# Shaping an antibody against an endolysin

The target is an endolysin: MKINQNGLDLLKRFEGVRLKPYLCPAGIATISIGCTYYPDGTKVRMTDPEISPARATEIFLNVLKHYESSVDSFTRDDITQNQFDALVSLSYNIGTGALKKSTLLKKVNADPNDKFIESQFLIWNKVNGVPVKGLTLRRQAESKLYFS

The starting binder is an antibody Fv: VH: QVQLQQSDAELVKPGASVKISCKASGYTSTSFQAHWVKQKPEQGLEWIGYILAAIDATKYNEKFKGKATLTADKSSSTAYMQLNSLTSEDSAVYFCKMKRSQYWGQGTTLTVSS VL: DIVMTQSQKFMSTSLGNRVSVTCKASQNIGNWLAWFQQKPGQSPKTLIYSASKRASGVPDRFTGSGSGTDFTLTINNVQSEDLAEYFCQQTNSAPRTFGGGTKLEIK

Predicted structure:
């Protein structure tokens, strides 16, 4: 299962798009939407030239394959496209390992209509134990997509 | 195309255990998950449970908790269902079904006779 | 447990006709419903999942519709190979219960 336009739009809204190399907080050269390497496996360098929006999308979709594959393998056979897209967006932000162990994922697999799934998105809103408004807004948007 | 091969029919005595296998061929490990279903000749279908191999998660119909144990071997793409403390009520055909597969396994007939 | 009711146990039709198989859930299951076909002496096959999505390889003359509690499998242009029993299953919550089945005969 692969992410659709609703999920891509959600990711672009919250991740942003950078057409020039920049340093992530860990000091790693990054481009596009959080990508540290190109589809051919070469690492991003701070000296790399600016890329087109189309190339940025291509690099991003290549990075997304890992998250798409992981979410597809973690979830029941009949989740909706919007539910899949929401979970991919969340996994991109919190990591596939965190999703794998989450109560959110357990509830999705037990009953995808469980109303408490909303609150399980919302708990992933902290940096160093402190709620962050930007993460709360993102979790709300991801939950809205999930239930659409 | 995924193909599902189940283990052969079993004839067993009451109180025994049996382990039914379901091997998938042409399947990728990323979507490996198995559902098990019971069918008796004059009764409908009953869902037993599923296993999601990627996350080692199981879910059971409460009716089959303690009766059935679901396991999987990802390296061989094989799902297993063990049935314990068999009685004549366990005599049925048991099917496996994989994620998004149109086709089910061929079924494994279990006969429990005194 | 969610009870799935297929009120018609038997249906009879002619080649080329349109037939509808109904399924009712005892509570709202959204669109979390699947349809299965079981031909005599064979294992079941998945026709429809998520109420309306055809499984790969299923002819488009099979269509699913409905949401909430009332669901329909429609078979357009009925063929001789459609002689089978048809089951619905809710996939909303465990246990994933089945309907009692509807046996389609073709005259």

The starting site centers on two stretches of the target. One runs from D72 to Q83 and includes the charged loop residues R76, D77 and D78. The other runs from K100 along a helix into a loop carrying D111, P112 and N113.

Binder residues are marked HC (heavy chain) or LC (light chain), and unmarked residues belong to the target. Numbering is sequential along each chain. All structures and binding changes here come from computational predictions, with nothing measured experimentally.

## 1. LC I29L and LC S93D

Q: Should I expect LC I29L with LC S93D to boost binding?

A: No, expect a steep decline. In the starting design, LC I29 in CDR-L1 grazes N113, and LC S93 in CDR-L3 rests against D111. The candidate has no reliable pose. An aspartate beside D111 could cause repulsion, but neither replacement is tested alone.

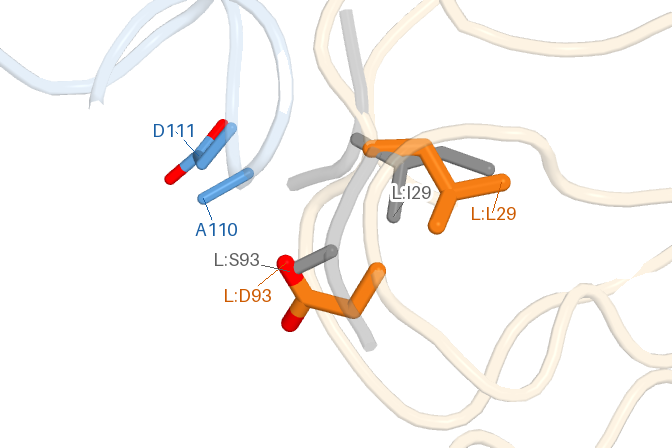
LC S93D and LC I29L with A110 and D111, showing old side chains in gray, new ones in orange and target residues in blue. Dashes in these pictures mark polar contacts in a single prediction; the text goes by what most predictions agree on, which may be fewer bonds.

## 2. HC Q33W and LC G30T

Q: Does the candidate with HC Q33W and LC G30T retain less predicted affinity than the running best?

A: Yes, it is predicted to retain less. HC Q33 in CDR-H1 hydrogen-bonds to the backbone of T75 and D77, while LC G30 only brushes N113. Both replacements add bulk, but without a trustworthy pose, crowding is only a guess.

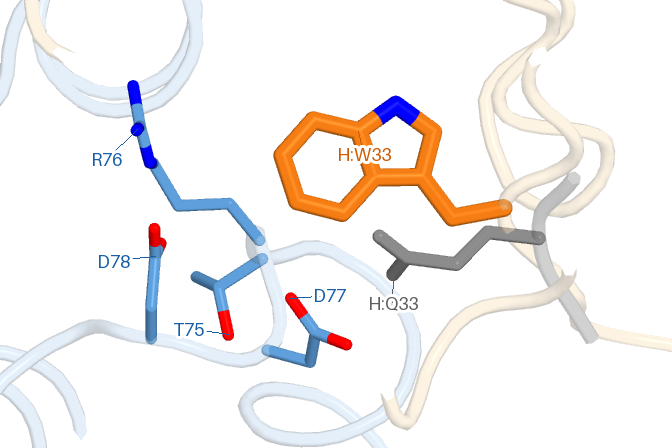
HC Q33W beside T75, R76, D77 and D78.

## 3. LC R96H

Q: Which word fits the LC R96H candidate's predicted binding: stronger or weaker?

A: Neither; it comes out about equal and is not kept. LC R96 in CDR-L3 forms a salt bridge with D77 but also sits near the positive R76. Histidine makes only glancing contact with R76, so losing an attraction may be offset by easing a repulsion.

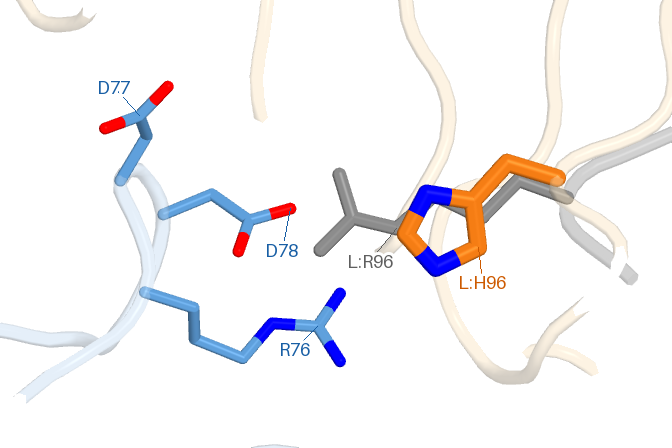
LC R96H near R76, D77 and D78.

## 4. LC S93G and LC R96I

Q: Assume LC S93G and LC R96I are introduced. Is binding predicted to drop?

A: Yes, it is predicted to drop sharply. The pair removes the side chains that meet D111 and D77, and glycine may also loosen CDR-L3. No dependable pose emerges, so the cause stays uncertain.

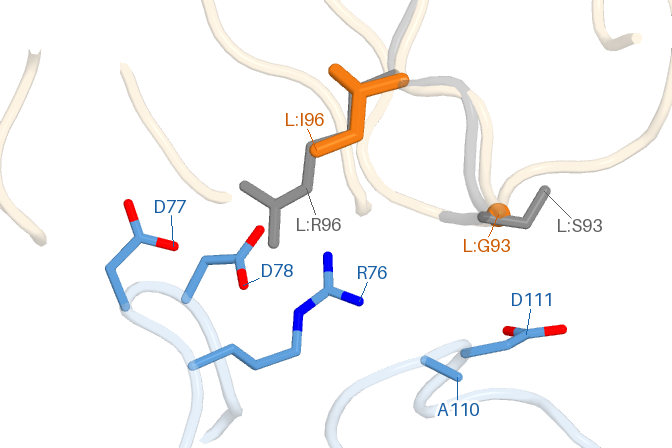
LC R96I and LC S93G, laid onto the earlier design's pose, with R76, D77, D78, A110 and D111.

## 5. HC Y50L

Q: If we swap in HC Y50L, does the binder hold on any differently?

A: Yes, its predicted hold weakens. HC Y50 in CDR-H2 only skims N109 and A110, and the leucine candidate cannot be placed with confidence. Such faint contacts do not explain the loss.

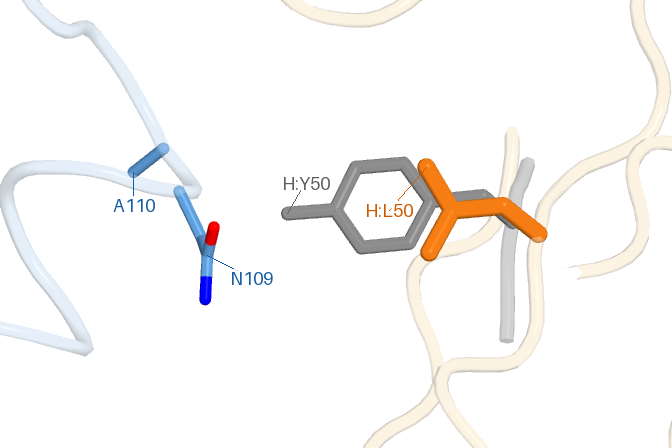
HC Y50L beside N109 and A110.

## 6. HC A57D

Q: Should I expect HC A57D to boost binding?

A: Yes, a large boost is predicted, and this candidate becomes the running best. HC A57 in CDR-H2 has no consistent target contact, while the aspartate just reaches N109. Elsewhere, HC L52 gains packing against F74, and HC Q33 loses its hydrogen bond to the T75 backbone. The aspartate's own contact hardly accounts for the gain, which may come from how the loop settles.

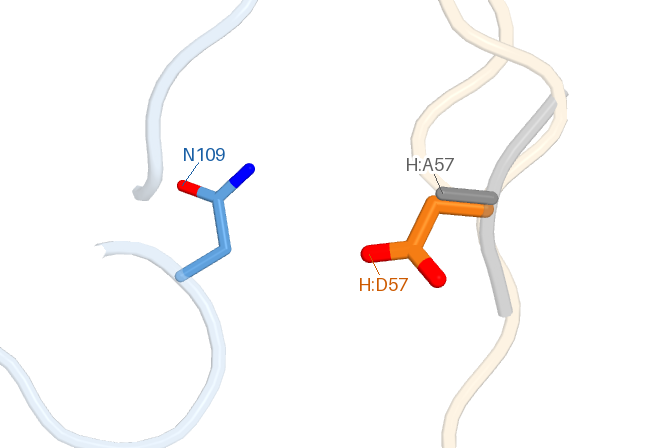
HC A57D near N109.

## 7. LC G30H

Q: Does the LC G30H candidate retain less predicted affinity than the running best?

A: No, it is predicted to retain about the same, so glycine stays. LC G30 has no stable contact in the running best. Histidine leans against N113, and HC R100 picks up contact with M1, but these additions appear to contribute little.

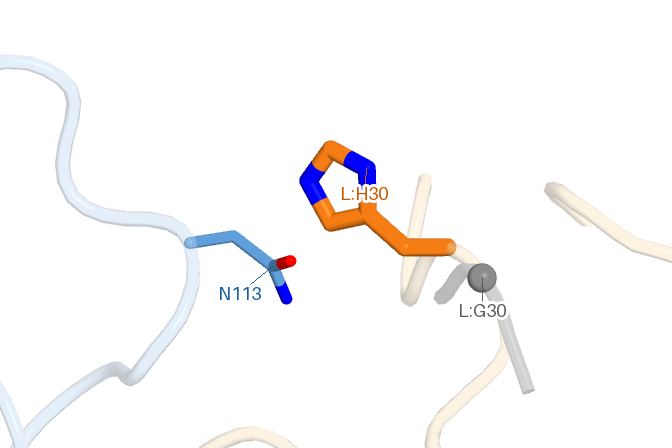
LC G30H beside N113.

## 8. HC Y50E and LC N92D

Q: With HC Y50E and LC N92D, is modelled binding stronger or weaker?

A: Much weaker, by the prediction. HC Y50 lightly touches N109, while LC N92 hydrogen-bonds to N113 and, through its backbone, to R76. The candidate yields no credible pose. Added negative charge may suit a surface bearing D78 and D111 poorly, though the two effects cannot be separated.

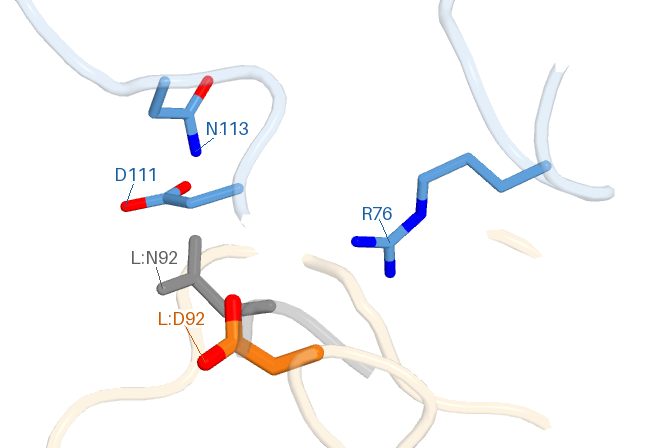
LC N92D with R76, D111 and N113.

## 9. HC R100M

Q: Assume HC R100M is introduced. Is binding predicted to drop?

A: Yes, a drop is predicted. HC R100 in CDR-H3 forms a salt bridge with D72, whereas methionine makes a hydrogen bond from its backbone to D77. Contacts also vanish between HC Q33 and D77, HC L52 and T75, and LC N92 and R76. That wider disturbance may matter more than the missing charge.

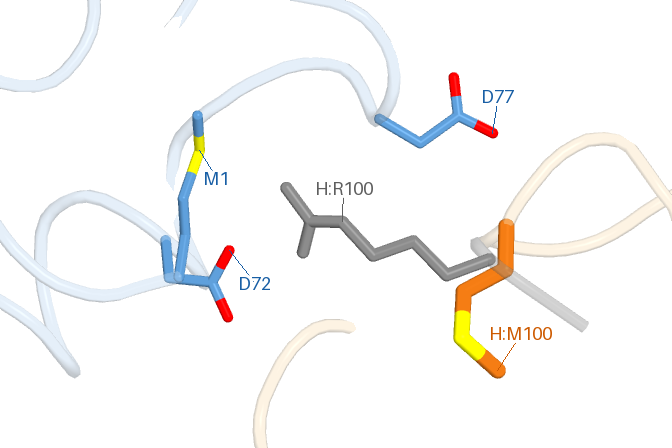
HC R100M with M1, D72 and D77.

## 10. HC A54V and LC A94V

Q: If we swap in HC A54V and LC A94V, does the binder hold on any differently?

A: Yes, it is predicted to hold on better, and both valines join the running best. HC A54 touches S73 and hydrogen-bonds through its backbone to K100; HC V54 instead meets F74, a natural hydrophobic partner. LC A94 scarcely reaches A110, but LC V94 sits against it and makes a backbone hydrogen bond to D111.

HC Y50 now packs against N109 and bonds to the A110 backbone, and HC D57 meets K106. The links from HC Q33 to the D77 backbone, HC L52 to T75 and LC N92 to R76 are lost. Either valine could be responsible for the net gain.

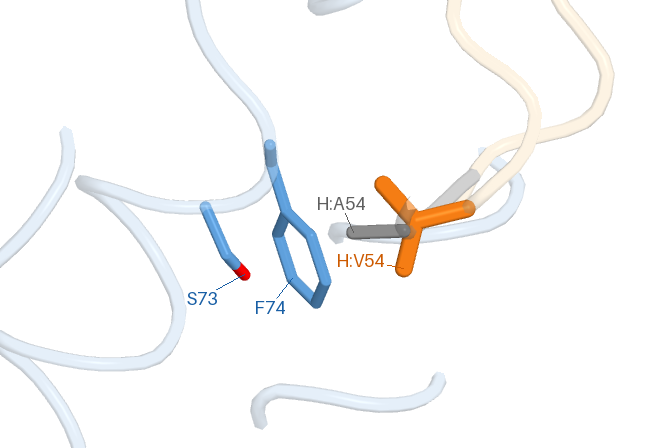
HC A54V beside S73 and F74.

## 11. LC W32F

Q: Should I expect LC W32F to boost binding?

A: No, expect a large decline. LC W32 in CDR-L1 spreads across D78, I79, T80, Q83, P112 and N113. Phenylalanine keeps only D78, P112 and N113. Meanwhile, HC Y50 loses its bond to A110, HC D57 leaves K106 and HC K59 leaves A110. This suggests a shift across the interface, so side-chain size alone may not explain the result.

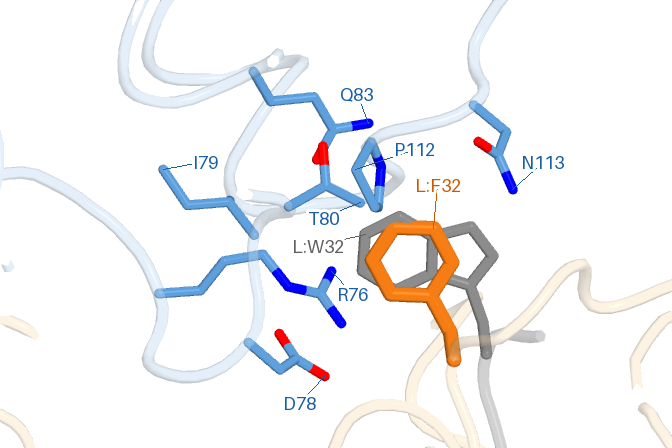
LC W32F with D78, I79, T80, Q83, P112 and N113.

## 12. HC Q33F

Q: Does the HC Q33F candidate retain less predicted affinity than the running best?

A: No, it is predicted to hold more, and the replacement is carried forward. By now HC Q33 has lost its hydrogen bonds and merely brushes R76 and D77. Phenylalanine lies against T75, R76 and N109, although HC K59 loses contact with A110. The ring plausibly fills space between the two target stretches. The earlier tryptophan is bulkier and comes with another replacement in a different background, so the two are not directly comparable.

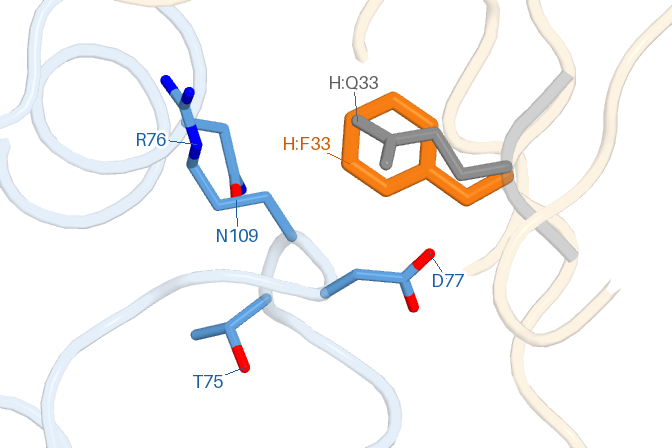
HC Q33F with T75, R76, D77 and N109.

## 13. HC L52H and HC R100G

Q: Pick the word for predicted binding with HC L52H and HC R100G: stronger or weaker?

A: Stronger in the model, making this the running best. HC H52 keeps the leucine's packing against F74 and adds hydrogen bonds to the S73 and F74 backbone, which a leucine side chain cannot form. HC G100 gives up the D72 salt bridge but preserves the backbone bond that HC R100 now makes to D77. HC K99 also gains packing against T75. The histidine's bonds are an appealing explanation, but glycine may contribute too.

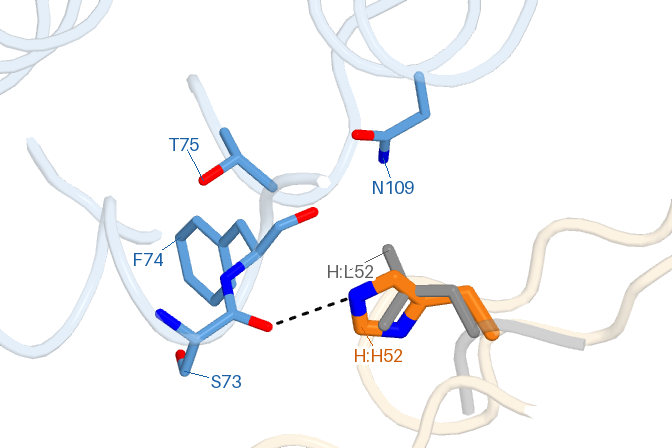
HC L52H with S73, F74, T75 and N109.

## 14. HC H52K and HC G100R

Q: Suppose HC H52K and HC G100R go in together. Is binding predicted to drop?

A: Yes, the predicted drop is large. HC K52 still touches F74 and bonds to the S73 backbone, but lacks histidine's bond to the F74 backbone. HC R100 restores the D72 salt bridge, yet HC F33 and HC K99 both lose their packing against T75. Close fit along this stretch seems to count for more than the recovered charge pair.

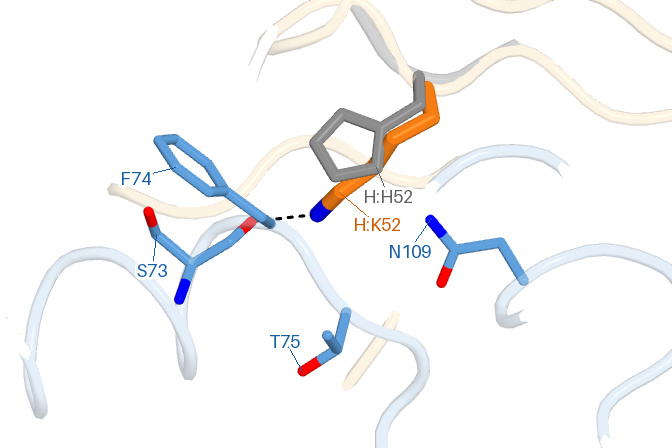
HC H52K with S73, F74, T75 and N109.

## 15. LC W32V and LC T91I

Q: If we swap in LC W32V and LC T91I, does the binder hold on any differently?

A: Not really; predicted binding is about the same, and neither is kept. Valine trades tryptophan's broad packing for faint contact with R76, D78, P112 and N113. LC I91 keeps the backbone bond to R76 but loses threonine's side-chain bonds to R76 and D78. The contacts do not explain why this pair is tolerated when LC W32F is so costly.

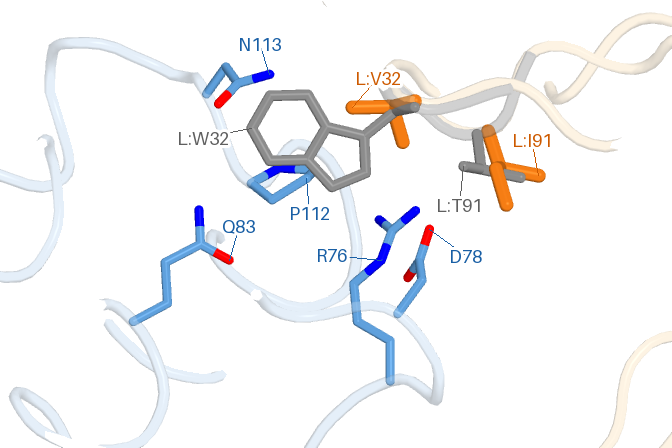
LC W32V and LC T91I with R76, D78, Q83, P112 and N113.

## 16. HC Y50Q and HC K97H

Q: Should I expect HC Y50Q with HC K97H to boost binding?

A: No, expect a decline. HC Y50 rests on A110 and bonds to its backbone, while glutamine bonds to the N109 backbone instead. HC K97 in CDR-H3 grazes D77, and histidine makes no lasting contact. HC F33 also leaves T75, and HC I55 leaves K100. Losing the tyrosine ring may matter, as every candidate that replaces it fares worse, but this pair does not isolate it.

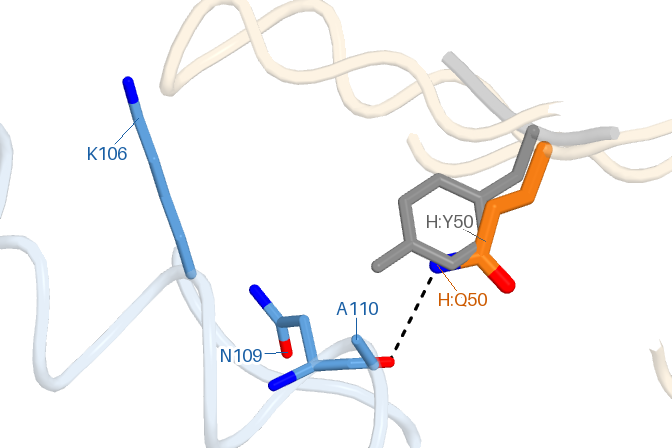
HC Y50Q with K106, N109 and A110.

## The resulting design

The overall best is candidate 13: VH: QVQLQQSDAELVKPGASVKISCKASGYTSTSFFAHWVKQKPEQGLEWIGYIHAVIDDTKYNEKFKGKATLTADKSSSTAYMQLNSLTSEDSAVYFCKMKGSQYWGQGTTLTVSS VL: DIVMTQSQKFMSTSLGNRVSVTCKASQNIGNWLAWFQQKPGQSPKTLIYSASKRASGVPDRFTGSGSGTDFTLTINNVQSEDLAEYFCQQTNSVPRTFGGGTKLEIK

It carries HC Q33F, HC L52H, HC A54V, HC A57D, HC R100G and LC A94V. Its predicted binding is far better than the starting design's, and its interface is modelled with confidence.

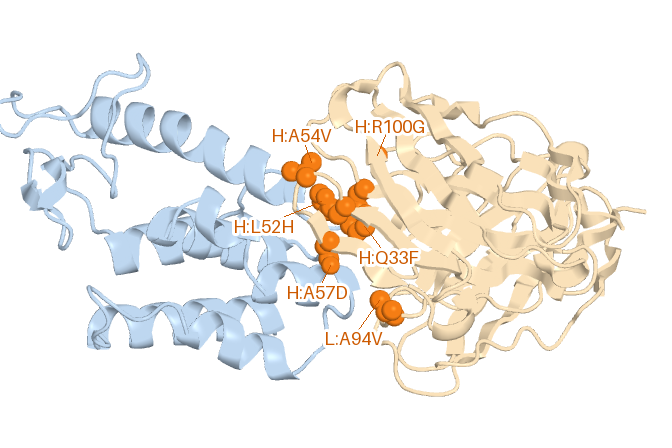
The final complex, with the target in pale blue, the binder in pale orange and side chains that differ from the start as orange spheres.

## What this target wants from a binder

The predictions favor snug packing combined with hydrogen bonds to the target's backbone. Around F74, that means hydrophobic HC V54 and HC I55 beside the hydrogen-bonding ring of HC H52. Aromatic HC F33 spans T75, R76 and N109, while HC Y50 and the compact LC V94 cover A110. Aspartate is favored at HC 57, near K106. Of the retained replacements, only HC A57D and HC Q33F show their benefit alone.

Along the charged stretch, HC K99 bonds to the backbone of D72 and T75. HC 100 can be glycine, at least alongside HC H52, so the D72 salt bridge appears dispensable. LC W32 supplies broad packing, and polar LC T91 and LC N92 supply hydrogen bonds, although LC W32V with LC T91I is tolerated.

The predictions argue against replacing HC Y50, and against LC W32F or HC R100M alone. With less certainty, because the replacements come in pairs, they also disfavor aspartate at LC 92 or LC 93, LC S93G with LC R96I, and lysine at HC 52 combined with arginine at HC 100.